Student: Which surface of the target does this binder cover?

Tutor: Mostly beta strands, with some adjoining loops, on an alpha-galactosidase NEW3 domain-containing protein from Lentisphaerota. The binder is a nanobody. Every structure and binding outcome we discuss is computed rather than measured.

Student: The target sequence is: MKTLIAICMMMTLITASGCWSSTSSQGGIVAADETFSITVPSSSTIKQGEVATVAVTLNRGAAFKQDVQVDIKADGISVTPKYIMVKASEKPEAKVQISVAKDAALGDYIVNVKATPATGKSASTACTVKVVSP

The starting nanobody is: EVQLVESGGGVVQPGGSLRLSCAASGFTFSDYNLYWYRQAAGIERELIATIFDDGITEYVDSVKGRFTISRDNSENTMYLQMNSLRAEDTGLYYCARTRDEYNSLLYWGQGTLVTVSS

The two are predicted to dock like this:
């Protein structure tokens, strides 16, 4: 009984207590109910000289079967990779590394994420990266 | 120098509307993408709307259908029309632009306060 309650409480505390949020954008062919969404954390805080990983999640509607090219653009901080092909056969979460130079200017940086299918509307969203001192 | 000055904030009841303005100077306004962010108490600023230099707009899901971003390049002004306001829309609203065309570092205005209370 304690183990089951502890698991539920831990899962609830992890998911419900988050000081983080995510941002999503929808693409595809809405008229044909062939839609997807692209989701990233809305913000991330990274110290100068450090590297962090940001998850990029593609959520496919049941009728959406296309491969999606994800482009990640930022300047002044470094992102790797800049391009990801998300195959239709897989349920994807891709990891993007954000590297902040030791002398990067402090402040907020916009990291743009664009998800493009072969046909239909692209989806765009962004993660705002706060660069702080060590 | 680059300046962004927000205005139009105020107190409004749930379901109400407000129109925010961001007056810009010190750069070629039409060449840059522009952003609206908001900040609730105790939370980091979050992006809510983008207007690209070609006029294309993007919104986060929480405001989509209720908020409309627009720009008037002849007046060097960006707008945010906010309809169907909710208590969770309360916060400081900032306009933003990148620092320069070589990096993504944001320039911020000082913010305008929006309070949605019954």
């Amino acid at each position: 009984m304690k183990t089951l309650i502890a698991i539920c409480m831990m899962m609830t505390l992890i998911t419900a207590s988050g000081c983080w949020s995510s941002t999503s954008s929808q693409g595809g062919i809405v008229a044909a109910d062939e839609t997807f969404s692209i989701t990233v954390p809305s913000s991330s805080t990274i110290k100068q000289g450090e590297v962090a990983t940001v998850a990029v999640t593609l959520n496919r509607g049941a009728a959406f079967k296309q491969d999606v090219q994800v482009d990640i653009k930022a300047d002044g901080i470094s992102v790797t990779p800049k391009y990801i092909m998300v195959k239709a056969s897989e349920k994807p979460e891709a990891k993007v590394q954000i590297s902040v130079a030791k002398d990067a200017a402090l402040g907020d940086y916009i990291v743009n994420v664009k998800a493009t299918p072969a046909t239909g509307k692209s989806a765009s969203t962004a993660c705002t990266v706060k660069v702080v001192s060590p | 120098e680059v300046q962004l000055v927000e205005s139009g904030g105020g107190v409004v009841q749930p379901g109400g509307s407000l129109r925010l303005s961001c007056a810009a100077s010190g750069f070629t306004f039409s060449d840059y993408n522009l952003y609206w962010y908001r900040q609730a108490a105790g939370i980091e600023r979050e992006l809510i709307a983008t207007i690209f230099d070609d006029g294309i707009t993007e919104y986060v899901d929480s405001v989509k259908g209720r908020f409309t971003i627009s720009r008037d390049n002849s007046e060097n002004t960006m707008y945010l029309q906010m309809n169907s306001l909710r208590a969770e829309d309360t916060g400081l609203y900032y306009c933003a632009r990148t620092r320069d065309e070589y990096n993504s570092l944001l320039y911020w205005g000082q913010g305008t306060l929006v309070t949605v209370s019954s």

Tutor: Numbering is sequential along each chain, with no antibody scheme. Each trial is compared with the best design so far, the parent sequence.

Student: In the binder's CDR3 loop, Ser104 hydrogen-bonds to the backbone of target Asp75 and Ile110 and rests against Tyr109. How does Ser104→Gln affect recognition of the target?

Tutor: Predicted recognition suffers badly, so the change is dropped. Glutamine keeps the backbone-to-backbone bonds and reaches target Lys73 and Ala74, but serine's side-chain bonds and the Tyr109 contact disappear. A long side chain probably fits poorly where the two backbones run so close.

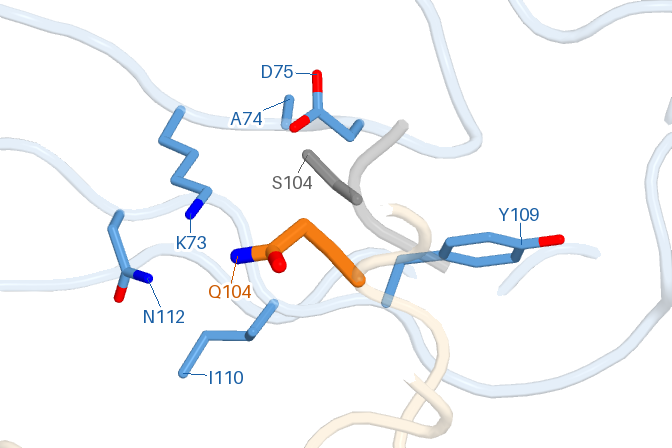
Binder Ser104→Gln, old side chain gray and new orange, with target residues including Asp75, Tyr109 and Ile110 in blue. Throughout, dashed lines are the polar contacts of just the one model drawn; only those that persist from model to model count as bonds in the text.

Student: Binder Glu101, also in CDR3, has no stable contact with the target. Does the Glu101→Leu variant gain or lose affinity?

Tutor: It gains predicted affinity and becomes the parent sequence. Leucine makes no lasting contact either, so the contacts do not explain the gain.

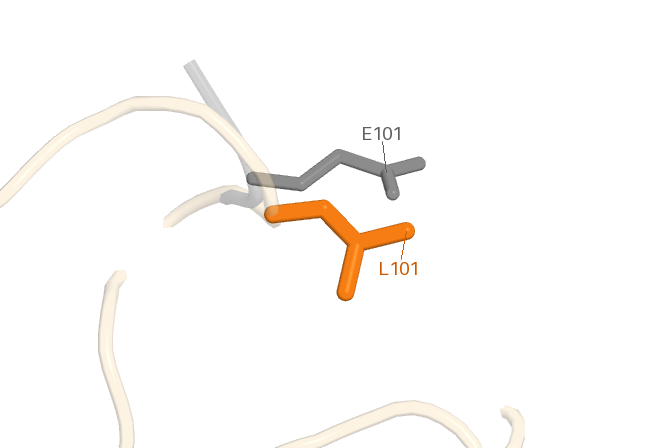
Binder Glu101→Leu, with no target residue near enough to draw.

Student: Binder Asn103 grazes target Asp75, Gly76 and Tyr109, while binder Leu106 pairs backbones with target Asp108 and lies against Ile110. Do Asn103→Tyr and Leu106→Phe together make a weaker binder?

Tutor: Yes, a far weaker one in the prediction, and neither is kept. The variant has no reliable placement on the target. The aromatic rings may crowd this stretch, but neither can be blamed individually.

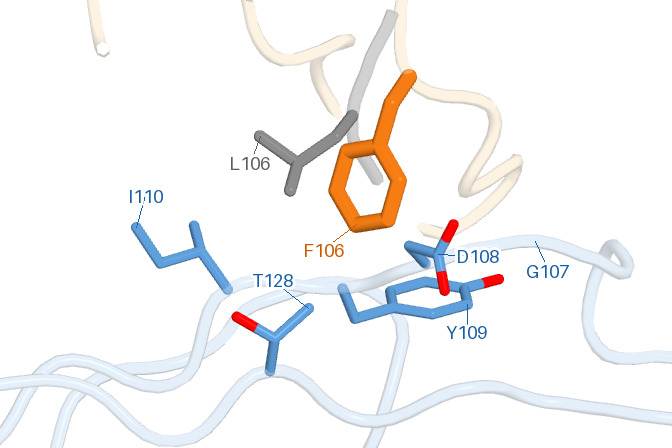
Binder Leu106→Phe, overlaid on the parent's pose beside target Asp108, Tyr109 and Ile110.

Student: Binder Leu105 sits against target Gly107, Asp108 and Tyr109. Could Leu105→Gly boost binding?

Tutor: No, it is expected to reduce binding sharply, so leucine stays. No dependable pose emerges. Removing the side chain probably costs packing and makes CDR3 more flexible.

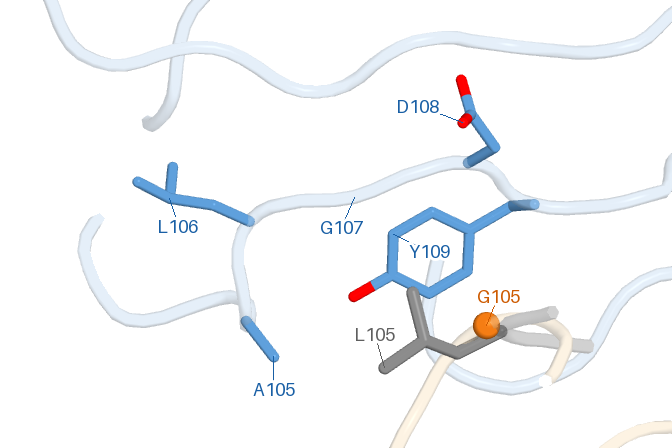
Binder Leu105→Gly, overlaid on the parent's pose near target Gly107, Asp108 and Tyr109.

Student: Binder Tyr35, in CDR1, leans on target Ile110, and binder Tyr102 brushes target Asp75. What do Tyr35→Gln and Tyr102→His together do to recognition?

Tutor: Modelled recognition suffers greatly, and both are discarded. The binder's position becomes uncertain. Losing the ring against Ile110 is a plausible cause, though this trial cannot separate the changes.

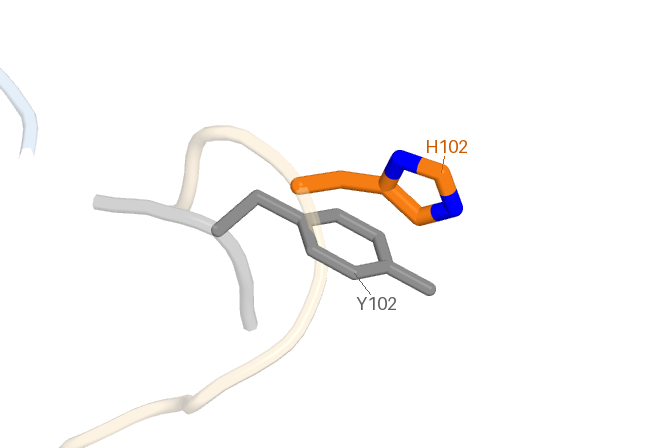
Binder Tyr102→His, overlaid on the parent's pose, with no target residue near enough to draw.

Student: Binder Glu58, in CDR2, touches target Ser124, and binder Leu105 still covers target Gly107 to Tyr109. Tell me whether Glu58→Asn with Leu105→Arg gains or loses affinity.

Tutor: The pair gains predicted affinity, and both enter the parent sequence. Asn58 hydrogen-bonds to target Thr125 and the backbone of Ser124, while Arg105 lies against target Ala105 and Tyr109. The binder shifts: its Tyr35 and Phe52 reach target Asn112, and its Leu47 meets target Ala126. Its Ser104 gives up the Tyr109 contact and the side-chain bond to Ile110. The new seating may explain the gain, but neither change can take sole credit.

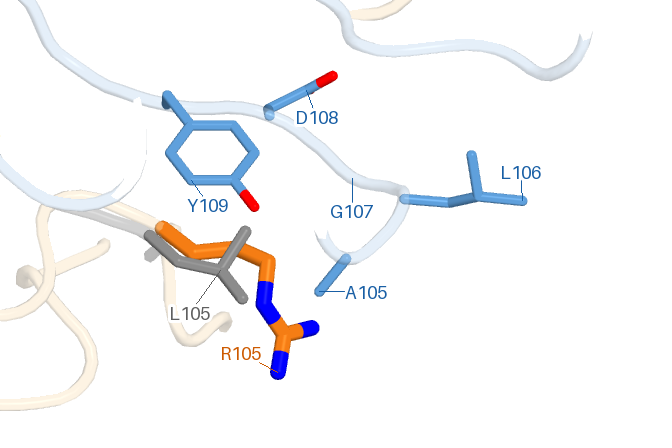
Binder Leu105→Arg beside target residues Ala105 through Tyr109.

Student: Binder Asn58 now bonds to target Ser124 and Thr125. Does Asn58→Ser make a weaker binder?

Tutor: It is predicted to be much stronger, in fact, and becomes the parent sequence. Serine keeps a hydrogen bond to Thr125 and nestles against target Ser25, while binder Ile56 gains contact with target Ala123. A smaller polar side chain probably lets CDR2 settle more snugly against these strands.

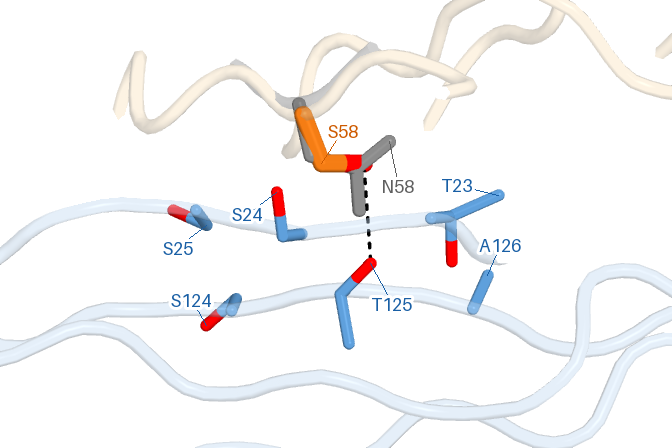
Binder Asn58→Ser among target Ser25, Ser124 and Thr125.

Student: Binder Tyr59 pairs backbones with target Ser24, as binder Leu106 does with target Asp108 while touching Ile110. Could Tyr59→Met with Leu106→Lys boost binding?

Tutor: No, computed binding falls steeply, and neither is carried forward. There is no trustworthy pose to inspect. Both new residues could still form backbone bonds in principle, which suggests the side chains matter at one or both sites.

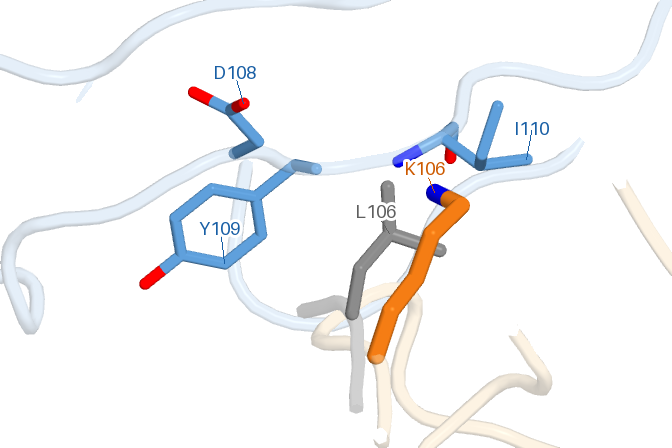
Binder Leu106→Lys, overlaid on the parent's pose by target Asp108, Tyr109 and Ile110.

Student: Binder Thr57 hydrogen-bonds through its backbone to target Ser25. How does Thr57→Lys affect recognition?

Tutor: Predicted recognition looks essentially the same, so the parent sequence stands. Lysine makes the same bond, and a backbone contact presumably depends little on the side chain here.

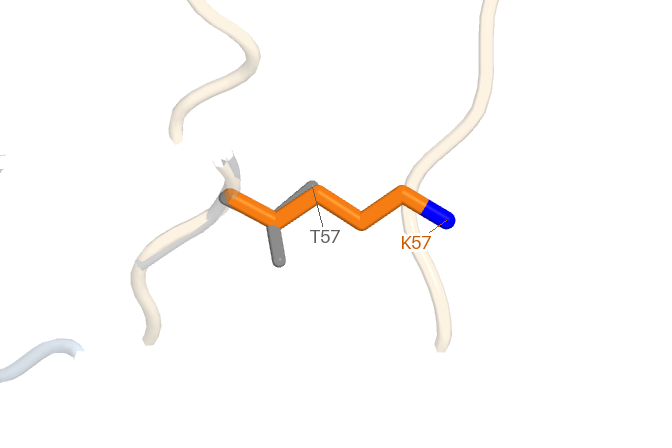
Binder Thr57→Lys, with no target residue near enough to draw.

Student: Binder Ile56 lies along target Ser122, Ala123 and Ser124. Does Ile56→Asn gain or lose affinity?

Tutor: Neither; computed affinity is about level, and isoleucine stays. Asparagine hydrogen-bonds to Ser122 and Ser124, while binder Ser58 loses touch with target Ser25. On this hydroxyl-rich patch, new polar bonds seem to offset lost packing.

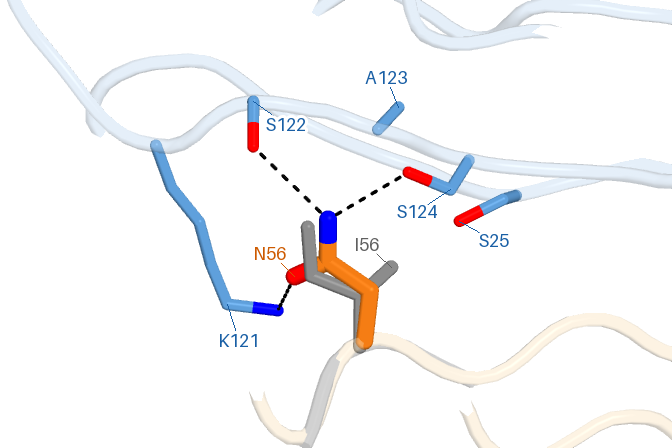
Binder Ile56→Asn next to target Ser122, Ala123 and Ser124.

Student: Binder Ser58 touches target Ser25 and bonds to Thr125. Does Ser58→Asp weaken the binder?

Tutor: Yes, it is predicted to be weaker, so serine remains. Aspartate bonds to Thr125 and the backbone of target Ser24 and Ala126, but loses the Ser25 contact. Stripping water from a charged group may cost more than the extra hydrogen bonds repay.

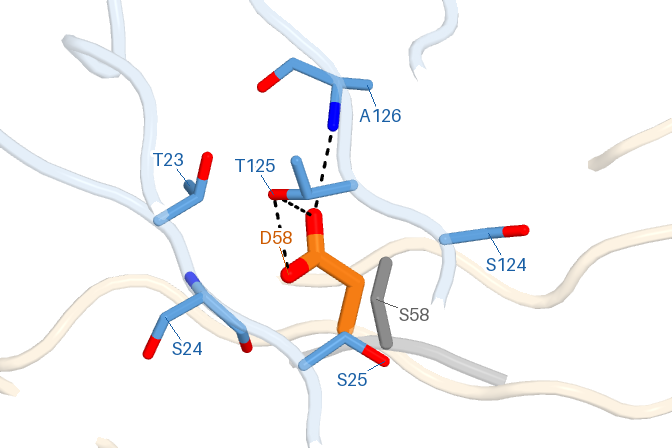
Binder Ser58→Asp among target Ser24, Ser25, Thr125 and Ala126.

Student: Binder Tyr102 only skims target Asp75. Could Tyr102→Leu boost binding?

Tutor: No, binding is expected to stay level, and the change is not kept. Leucine skims Asp75 just as lightly, so the ring appears to add little. That hints, without proving it, that Tyr35→Gln was the costlier half of the earlier pair.

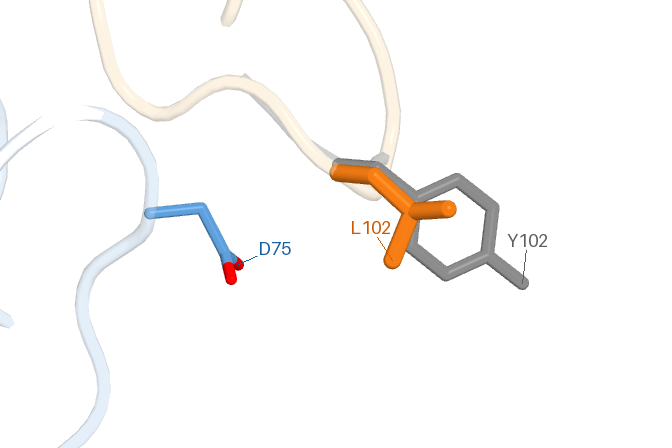
Binder Tyr102→Leu near target Asp75.

Student: Binder Tyr35 now both rests on target Ile110 and hydrogen-bonds to Asn112. What is the effect of Tyr35→Arg on recognition?

Tutor: Recognition suffers severely in the prediction, so tyrosine stays. No convincing pose is found. Tyrosine offers a rigid ring to the nonpolar isoleucine and a hydroxyl to the asparagine, a combination that flexible, polar arginine or glutamine probably cannot reproduce.

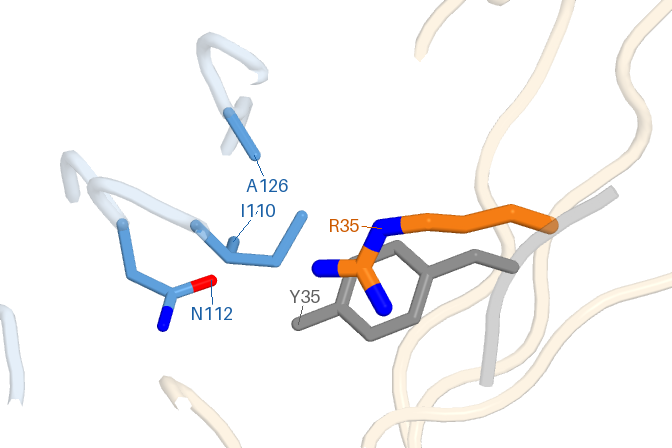
Binder Tyr35→Arg, overlaid on the parent's pose beside target Ile110, Asn112 and Ala126.

Student: In CDR2, binder Phe52 covers target Asn112, Ser124 and Thr125. Tell me whether Phe52→Thr gains or loses affinity.

Tutor: Neither; predicted affinity is about unchanged, and the parent sequence holds. Threonine only just reaches Ser124, and the salt bridge from binder Asp54 to target Lys114 disappears. Those contacts apparently contribute less than the structure suggests.

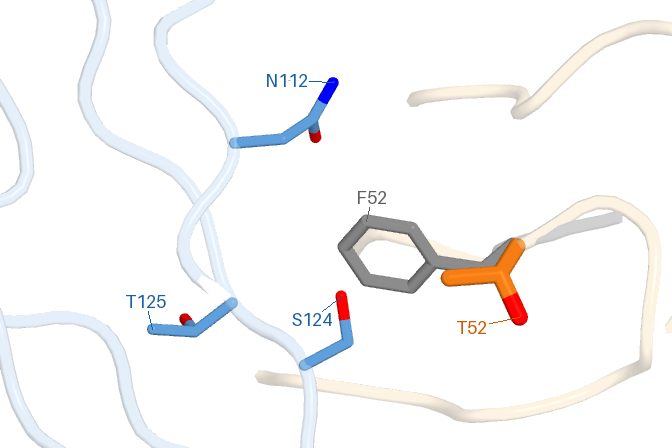
Binder Phe52→Thr facing target Asn112, Ser124 and Thr125.

Student: Binder Leu106 presses against target Asp108 and Ile110, with a backbone bond to the former. Does Leu106→Lys alone make a weaker binder?

Tutor: Yes, far weaker as modelled, and it is rejected. The binder again lacks a reliable placement, so this change is damaging even without Tyr59→Met. Lysine might look like a partner for acidic Asp108, but leucine's compact, nonpolar fit against Ile110 probably matters more.

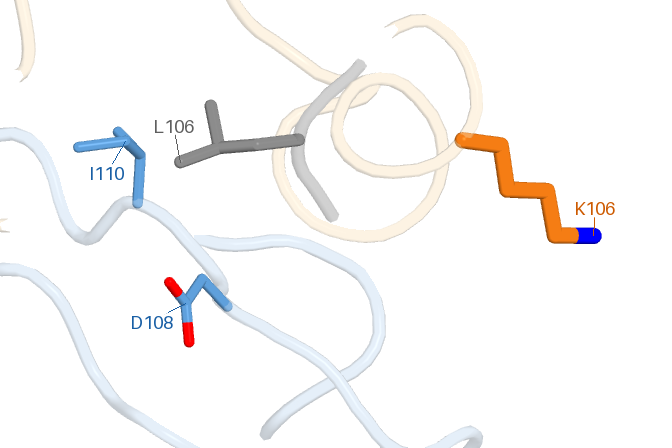
Binder Leu106→Lys, overlaid on the parent's pose against target Asp108 and Ile110.

Student: Binder Ser58 still sits against target Ser25 and Thr125, bonding to the latter. Could Ser58→Leu boost binding?

Tutor: No, predicted binding drops greatly, so serine is retained. Leucine touches target Ser124 and Thr125 without the hydrogen bond. Farther away, binder Glu44 loses its packing and Arg45 its backbone bond with target Lys130, and binder Leu47 leaves target Ala126. The added bulk may lever the framework away.

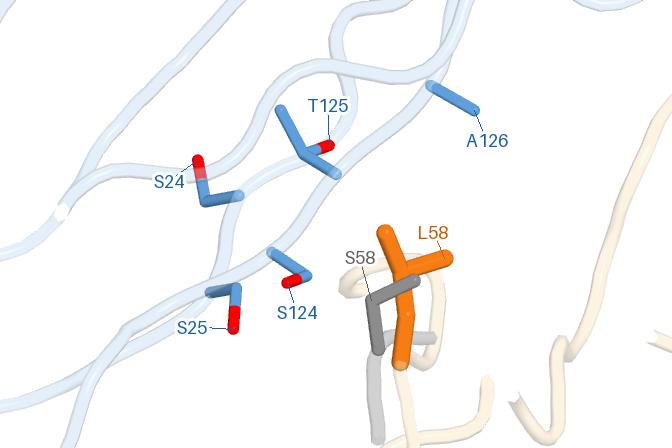
Binder Ser58→Leu among target Ser25, Ser124, Thr125 and Ala126.

Student: Binder Ser104 touches target Ala74, pairs backbones with Asp75 and Ile110, and adds a side-chain bond to Asp75. How does Ser104→Gly affect recognition?

Tutor: Computed recognition looks essentially the same, and the parent sequence is unchanged. Glycine keeps only the backbone pairing, while binder Leu47 gains contact with target Thr23. Taken with the glutamine result, this suggests that small size matters more here than the hydroxyl.

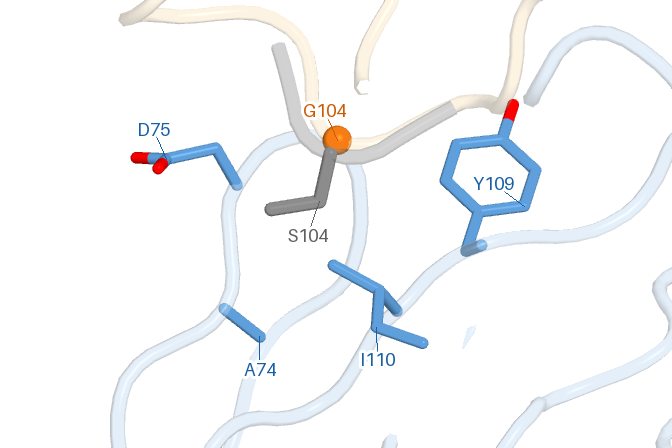
Binder Ser104→Gly beside target Ala74, Asp75, Tyr109 and Ile110.

Student: Which design ranks best overall?

Tutor: The one carrying Glu58→Ser, Glu101→Leu and Leu105→Arg. Its predicted binding is far better than the starting design's, and its interface is modelled with confidence.

Its sequence is: EVQLVESGGGVVQPGGSLRLSCAASGFTFSDYNLYWYRQAAGIERELIATIFDDGITSYVDSVKGRFTISRDNSENTMYLQMNSLRAEDTGLYYCARTRDLYNSRLYWGQGTLVTVSS

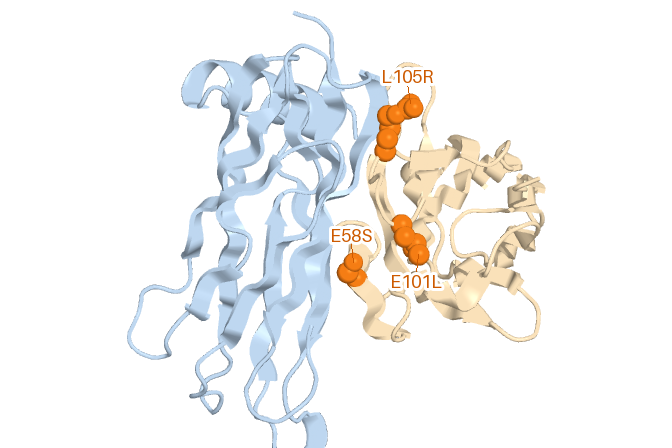
The whole final complex, target pale blue and binder pale orange, with side chains that differ from the start as orange spheres.

Student: So what does this target want from a binder?

Tutor: The predictions favor a CDR3 that pairs its backbone with target Asp75, Asp108 and Ile110, with binder Tyr35 and Leu106 covering Ile110. On the binder, they favor serine or glycine at 104, and a side chain at 105 long enough to reach target Tyr109, such as arginine or leucine. At binder position 58 they prefer small, uncharged serine, bonded to target Thr125. Leucine also beats glutamate at 101, for reasons the contacts leave open.

Binder positions 52, 56, 57 and 102 each tolerate the single change tested there. The predictions argue against bulk or negative charge at 58, a long side chain at 104, glycine at 105, and a flexible, positively charged residue in place of Tyr35 or Leu106.